# Comparing minibinder mutants against KstR2

The target is the bacterial HTH-type transcriptional repressor KstR2.

Target sequence: MTPKKRQTRERICQCAWELFIEQGFEATSTRDIAKAAGIANGTLFSHFSNKEELLKALMLELIAGVISEAQSSDDFEQPKLKMQHYARHLYGFYLQHVEFSKTLLQGLIWQGAFFDEQIRQFKELLFTCAPQYDAVRATIMMDCYFMTLVEGLNVPNPDADTLVKRLSAKLALL

Starting minibinder sequence: NRRLLALLRVYTDEFREVARSIERRIEESEGSDPKRTAKLRRWLASLRAGFVARARTIREFIRRNQ

The predicted pose of the binder on its target:
């Protein structure tokens, strides 16, 4: 990908993100995004076949960014404590955009195949300081994390600290 | 293994609570918003499939640590 094509792709994603959080995923058309980015519809389609593919690519980047930022303050060794640390940052991200997050979870959270590689890398990150990787424990921790987020988005005025406490209580049983 | 059985019970109870919430939303949108109803039905089906898989994982972990 040329530098100019990469720059255009980044602008498309930025404009799409702004529209998605402002007016929602369903209400945002690819034509809206192209207009906001100042490009032709055909140019947008050369980067993304449809709105869903754009959303998937955008979510991979946003989640990676949250994890990368959280790594700067990751002083924990135990996988459970690392999970709590990263979950606090991830819950904070999702809760900044509650209505968008509800829409996203209705469509994407259970599409495990698409996010499998990112989830695998995150599971490995949790065990970086452990004597050995435990895939089953990693999977159970991820399941606890996701269900806690889903529950949190079903109550009024959720907050990240409360979700981390609920997650921590479940992880203590593991 | 009592702690892991407790975890499975918590996970099961949480699934039931969320599923009931989605079912209520389906009842509210059925007949008036077919697009929203279809999305909610897909989400509920996906949540159920995810719960079955994850409950199986916890039961296998319990068996492994007996």
């Amino acid at each position: 990908m040329t530098p100019k094509k990469r720059q255009t792709r980044e602008r498309i994603c930025q404009c799409a993100w702004e529209l998605f959080i402002e007016q929602g995923f369903e209400a945002t058309s690819t034509r809206d995004i192209a207009k906001a980015a100042g490009i032709a519809n055909g140019t947008l389609f050369s980067h993304f076949s449809n709105k869903e593919e754009l959303l998937k690519a955008l979510m991979l980047e946003l989640i990676a960014g949250v994890i990368s930022e959280a790594q700067s303050s990751d002083d924990f060794e135990q996988p459970k404590l690392k999970m709590q640390h990263y979950a606090r940052h991830l819950y904070g991200f999702y809760l900044q955009h509650v209505e968008f997050s509800k829409t996203l979870l209705q469509g994407l959270i259970w599409q495990g195949a698409f996010f499998d590689e990112q989830i695998r890398q995150f599971k490995e990150l949790l065990f970086t300081c452990a004597p050995q990787y435990d895939a089953v424990r990693a999977t159970i921790m991820m399941d606890c994390y996701f269900m806690t987020l889903v529950e949190g988005l079903n109550v009024p005025n959720p907050d990240a600290d409360t979700l981390v406490k609920r997650l921590s209580a479940k992880l203590a049983l593991l | 293994n009592r702690r892991l059985l407790a975890l499975l019970r918590v996970y099961t109870d949480e699934f039931r609570e969320v599923a009931r919430s989605i079912e209520r939303r389906i009842e509210e949108s059925e007949g008036s918003d077919p697009k929203r109803t279809a999305k909610l039905r897909r989400w509920l089906a996906s949540l159920r499939a995810g719960f079955v898989a994850r409950a199986r994982t916890i039961r296998e972990f319990i068996r492994r640590n007996q």

Every structure here is a computed model of the two proteins together, and every outcome is a prediction, not a measurement.

## 1. R3K

R3, in the binder's first helix, rests on target L173, hydrogen bonds to the backbone of A172 and lies near the like-charged K80. What happens with lysine in its place?

The mutant ranks about level with the start, which remains the working design. K3 keeps only the L173 contact. Elsewhere, binder L47 meets target V150, and binder K39 loses its salt bridge to E26. The backbone hydrogen bond appears dispensable.

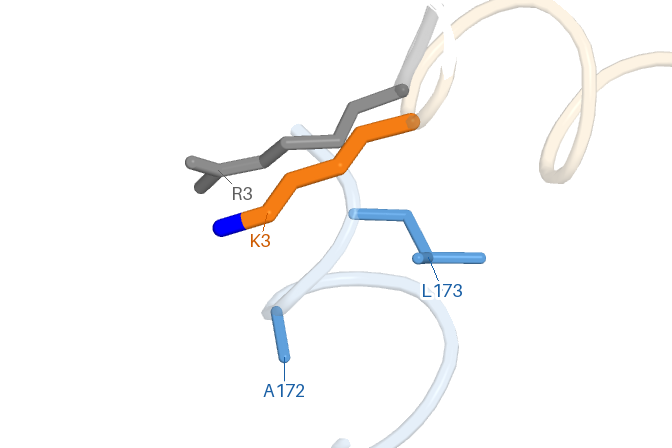
R3K beside target A172 and L173, with the old side chain gray, the new one orange and target residues blue. Throughout, dashed lines are the polar contacts of just the one model drawn; some don't hold up in repeat predictions, and the text doesn't count them.

## 2. R64K

Near the end of the second helix, binder R64 forms a salt bridge with target D134 and touches V136. How does lysine, shorter but still positive, compare?

The calculation has no real preference, so R64 stays. K64 makes no steady contact with the target, which suggests that this salt bridge contributes little.

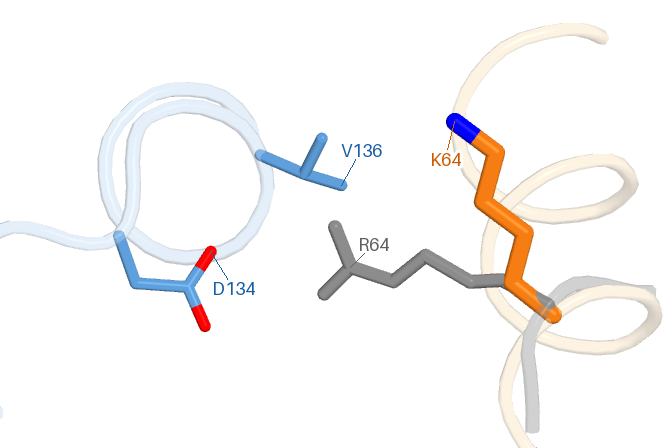
R64K with target D134 and V136.

## 3. W43L

Binder W43, in the second helix, lies against target Q106. What does trading its broad ring system for leucine do?

The mutant is less likely to bind, by the model, and is set aside. It cannot be placed on the target with confidence, so there are no reliable contacts to explain the drop.

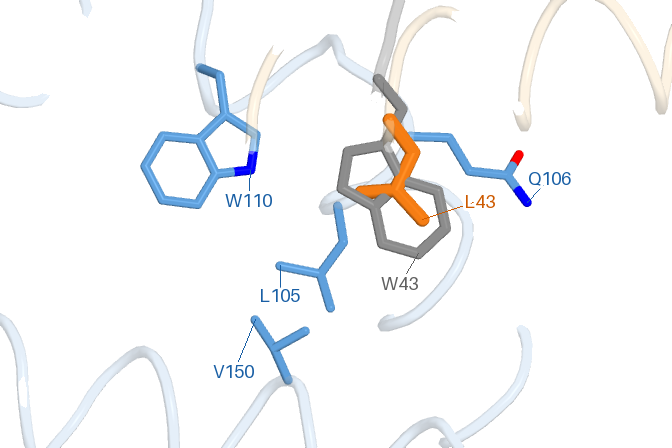
W43L near target L105, Q106, W110 and V150.

## 4. W43E

What if the same binder tryptophan, with its contact to target Q106, becomes a charged glutamate?

The ranking hardly moves, and the working design keeps W43. E43 only grazes Q106. A large aromatic group therefore seems unnecessary here, and lost bulk alone cannot account for the leucine result.

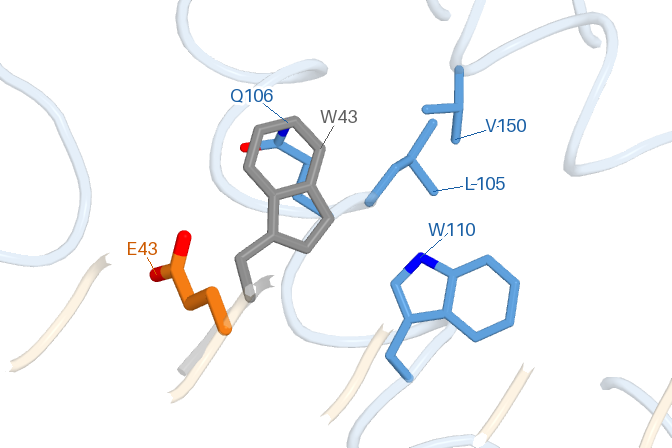
W43E near target L105, Q106, W110 and V150.

## 5. E17R+F61L

Binder E17, in the first helix, has no steady partner, while F61, in the second, sits against target V136, R137, I140 and L174. How does a charge reversal paired with a smaller hydrophobic residue fare?

It ranks far higher and becomes the working design. R17 forms a salt bridge with target E151, although it also comes near the positive R166. L61 keeps the phenylalanine's partners except L174. The new charge pair may help, and leucine may fit its patch more comfortably, but neither mutation is tested alone, so the gain belongs to the pair.

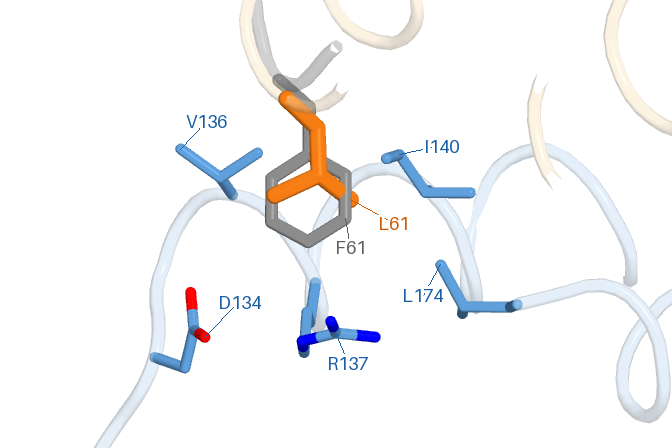
F61L with target V136, R137, I140 and L174.

## 6. R3M+L7W

Early in the first helix, binder R3 touches target L173, and L7 lies against K170 and L173. What follows when they become methionine and tryptophan?

The calculation strongly disfavors this mutant, and it is dropped. No dependable pose emerges. Tryptophan may be too bulky for the space leucine fills, though its effect cannot be separated from that of R3M.

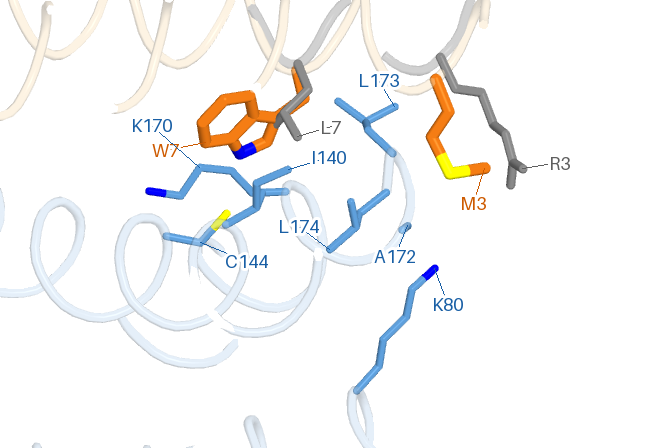
R3M+L7W laid onto the earlier design's pose, near target C144, K170 and L173.

## 7. E14Y

Binder E14, in the first helix, forms a salt bridge with target K170 and contacts M147 and the like-charged E151. What does an uncharged tyrosine change?

The rank is essentially the same, and E14 is retained. Y14 gives up the bridge and lies on M147 and V150. Binder Y11 gains a hydrogen bond to target D143 and a contact with M147, while binder L4, L7 and V18 each lose some packing. The gains plausibly offset the losses.

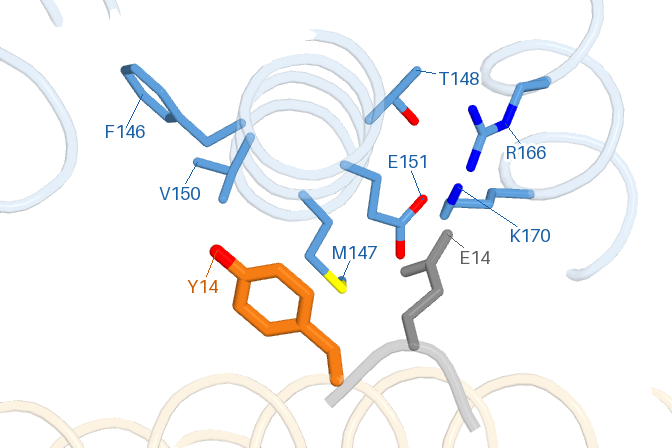
E14Y among target M147, V150, E151 and K170.

## 8. R3Y+L7D

Binder R3 and L7 share target L173 as a partner, and L7 also reaches K170. How do tyrosine and aspartate do in these places?

The mutant ranks far lower and is not kept. The model finds no trustworthy placement for it. Putting a short, charged aspartate against a leucine surface is probably costly, but R3Y may contribute too.

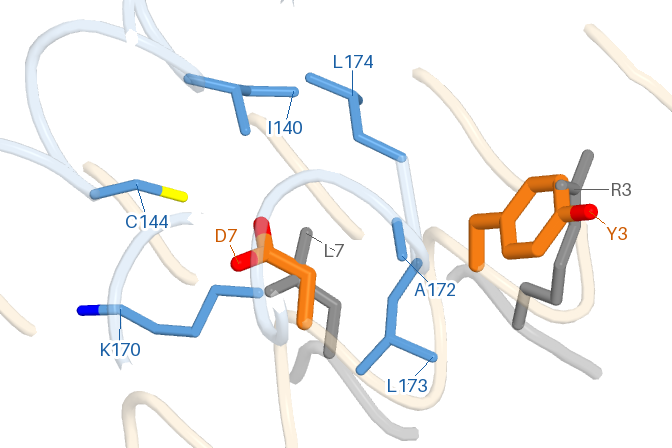
R3Y+L7D laid onto the earlier design's pose, near target C144, K170 and L173.

## 9. L61M

Binder L61 nestles against target V136, R137 and I140. Does it matter if this branched side chain becomes a flexible methionine?

It does: the model rates binding as less likely, so L61 stays. M61 exchanges R137 for L174. Binder W43 gains target L105, but binder I58 leaves I140 and R64 loses its bridge to D134. Leucine's compact shape may seat this end of the helix better.

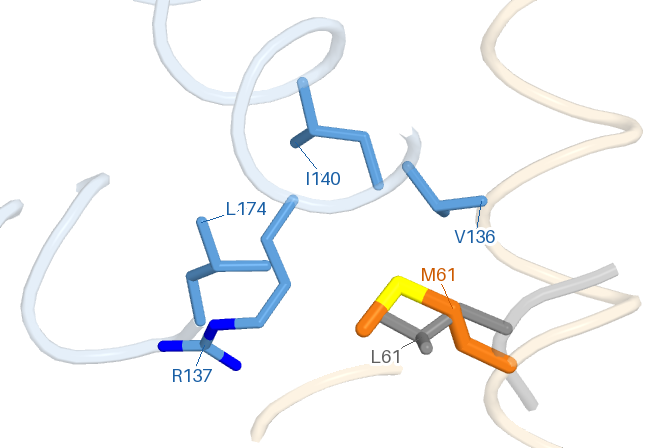
L61M with target V136, R137, I140 and L174.

## 10. E14Q

Binder E14 touches target M147 and E151 and pairs with K170. What is the effect of glutamine, similar in shape but neutral?

The mutant is much less likely to bind, by the model, and is discarded. Q14 contacts M147 and hydrogen bonds to its backbone, and binder Y11 also reaches M147, but the K170 bridge is gone. Tyrosine loses that bridge without penalty, so perhaps its ring supplies compensating packing that glutamine cannot.

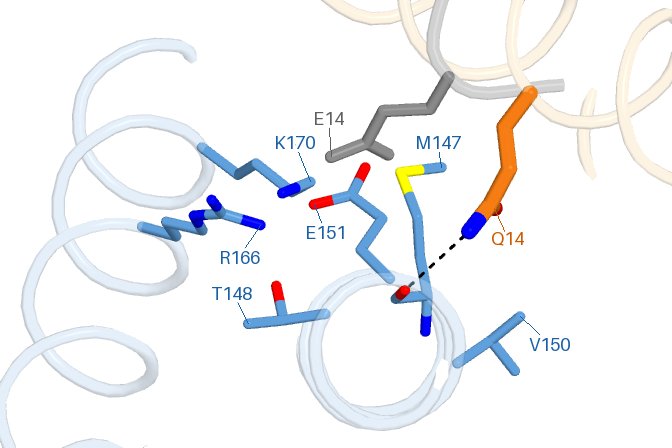
E14Q among target M147, E151 and K170.

## 11. S46F+L61E

In the second helix, binder S46 just brushes target W110, while L61 covers V136, R137 and I140. What comes of adding a ring at the first site and a charge at the second?

The pair is disfavored, leaving the working design unchanged. F46 reaches target Q111 and F146, and binder W43 picks up V150, but E61 holds only V136. Glutamate probably suits this largely hydrophobic patch poorly, although either mutation could be responsible.

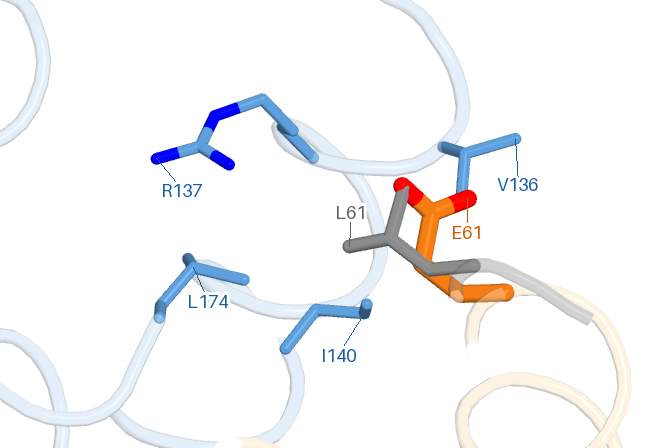
L61E with target V136, R137, I140 and L174.

## 12. T57F

Binder T57, in the second helix, leans on target I140. How does the much larger phenylalanine compare?

It ranks far lower, so threonine remains. F57 keeps I140 and adds target T139, while binder Y11 gains M147. These contacts do not explain the fall, and they show that touching more of the target need not raise the rank.

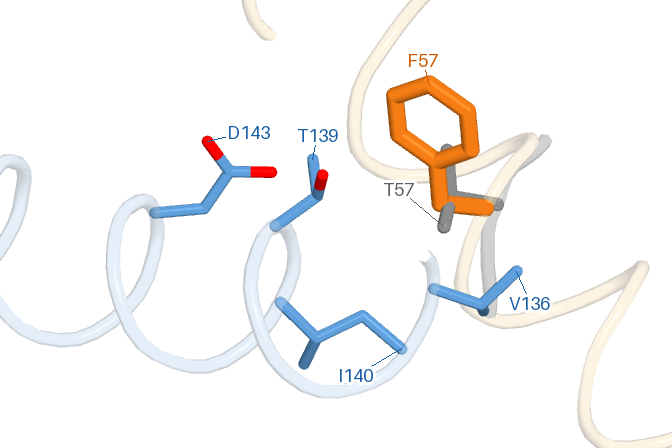
T57F with target V136, T139, I140 and D143.

## 13. Y11F+R64Q

Binder Y11, in the first helix, hydrogen bonds to the backbone of target I140 and C144 and rests on D143 and C144. Binder R64 pairs with D134. What happens without the tyrosine's hydroxyl and the arginine's charge?

The result is roughly a tie, and neither mutation is carried forward. F11 lies on I140 and C144 without hydrogen bonds, Q64 has no steady partner, and binder I58 and L61 lose some packing. Unless the mutations offset each other, neither polar interaction seems essential.

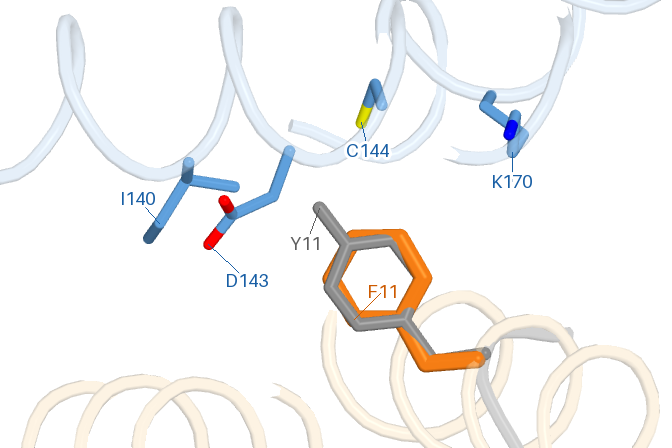
Y11F with target I140, D143, C144 and K170.

## 14. Y11Q

What if binder Y11, with its links to target I140, D143 and C144, instead becomes a slimmer, polar glutamine?

The calculation favors this mutant, and it becomes the working design. Q11 contacts target C144, M147 and K170 and hydrogen bonds to K170, while binder L7 gains C144. A flexible amide likely suits this spot because it can lie along the sulfur-containing residues and still accept a hydrogen bond from lysine.

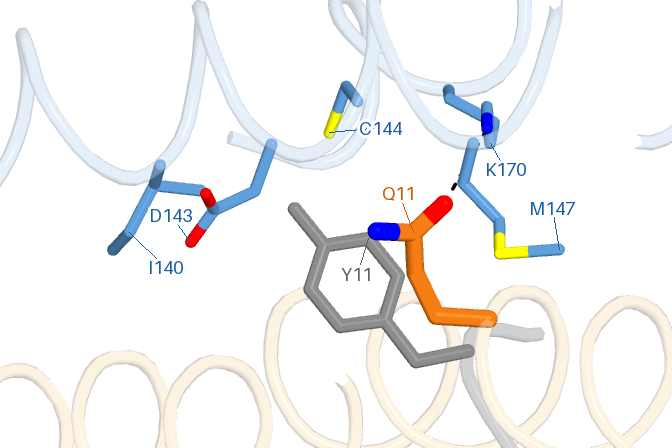
Y11Q with target I140, D143, C144, M147 and K170.

## 15. R64E

Binder R64 still forms its salt bridge with target D134. What does reversing its charge do?

Predicted binding becomes less likely, and arginine stays. E64 has no steady contact. Binder F15 gains target M147, while binder W43 loses a contact with W110. Since the lysine and glutamine mutants shed the bridge at no evident cost, repulsion from D134 is the likelier cause.

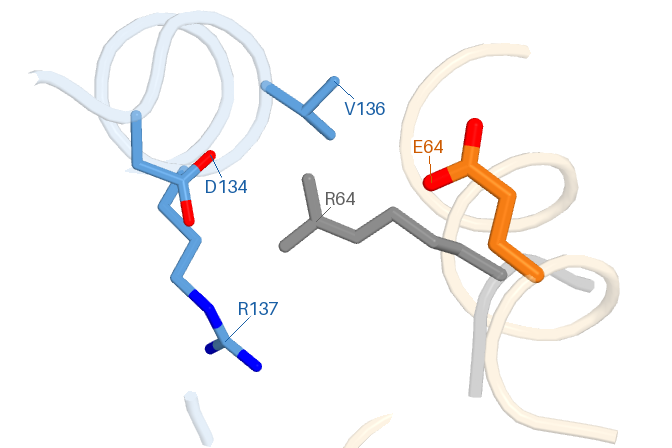
R64E with target D134, V136 and R137.

## 16. V18H+K39F

Binder V18, in the first helix, sits against target M147, V150 and E151, and K39, in the second, pairs with target E26. How do histidine and phenylalanine fare there?

The mutant ranks lower and is set aside. H18 retains only V150, F39 finds no steady partner, and binder Q11 loses C144 and K170. Histidine may displace the first helix, or the missing charge pair may matter, though R3K loses that pair without harm. The two effects are not separated.

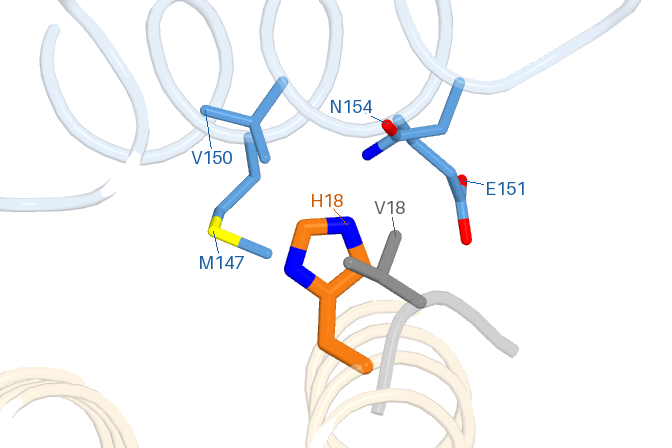
V18H with target M147, V150, E151 and N154.

## 17. R54S

In the working design, R54 of the binder's second helix lies against target D143 without forming a salt bridge. What happens when it shrinks to serine?

The mutant is more likely to bind, by the model, and becomes the working design. S54 still touches D143 and now hydrogen bonds to it. Binder F15 gains target M147, while Q11 keeps its hydrogen bond to K170 but no longer packs against it. A short hydroxyl side chain may satisfy the aspartate with less crowding than arginine.

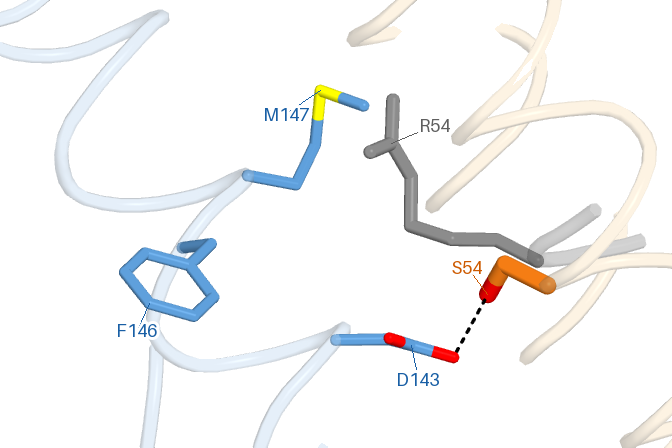
R54S with target D143, F146 and M147.

## The final design and what KstR2 wants from a binder

The best design overall is Y11Q+E17R+R54S+F61L. It ranks far above the start, and its interface is predicted with confidence.

Final sequence: NRRLLALLRVQTDEFRRVARSIERRIEESEGSDPKRTAKLRRWLASLRAGFVASARTIRELIRRNQ

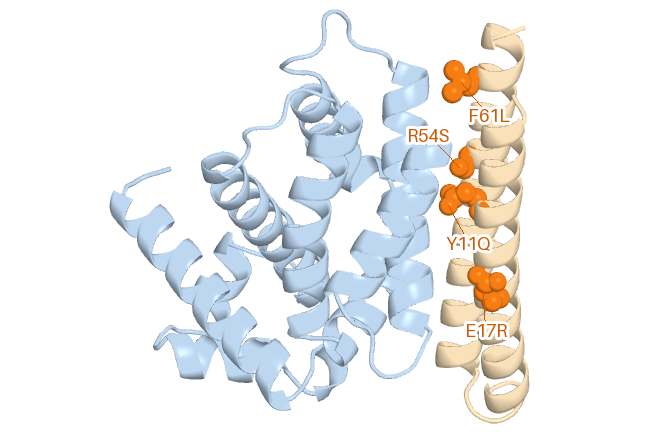
The final complex, with the target pale blue, the binder pale orange and side chains that differ from the start as orange spheres.

Along the binder's first helix, the predictions favor modest hydrophobic residues interleaved with well-placed polar ones. Binder L7 lies against target C144, K170 and L173, and V18 against V150 and E151. Target K170 takes a hydrogen bond from binder Q11 and a salt bridge from E14, where tyrosine is tolerated but glutamine is strongly disfavored. Binder R17 pairs with target E151, though its benefit is seen only alongside F61L.

Along the second helix, they favor compact side chains: serine at 54 to hydrogen bond with target D143, and threonine at 57 and leucine at 61 over target V136 and I140. Binder positions 3, 43 and 64 allow some variation, accepting lysine, glutamate and lysine, respectively.

The predictions argue against leucine at binder position 43, phenylalanine at 57, methionine at 61 and a negative charge at 64. Bulk or charge at 7, histidine at 18 and glutamate at 61 also look worth avoiding, though that evidence comes only from double mutants.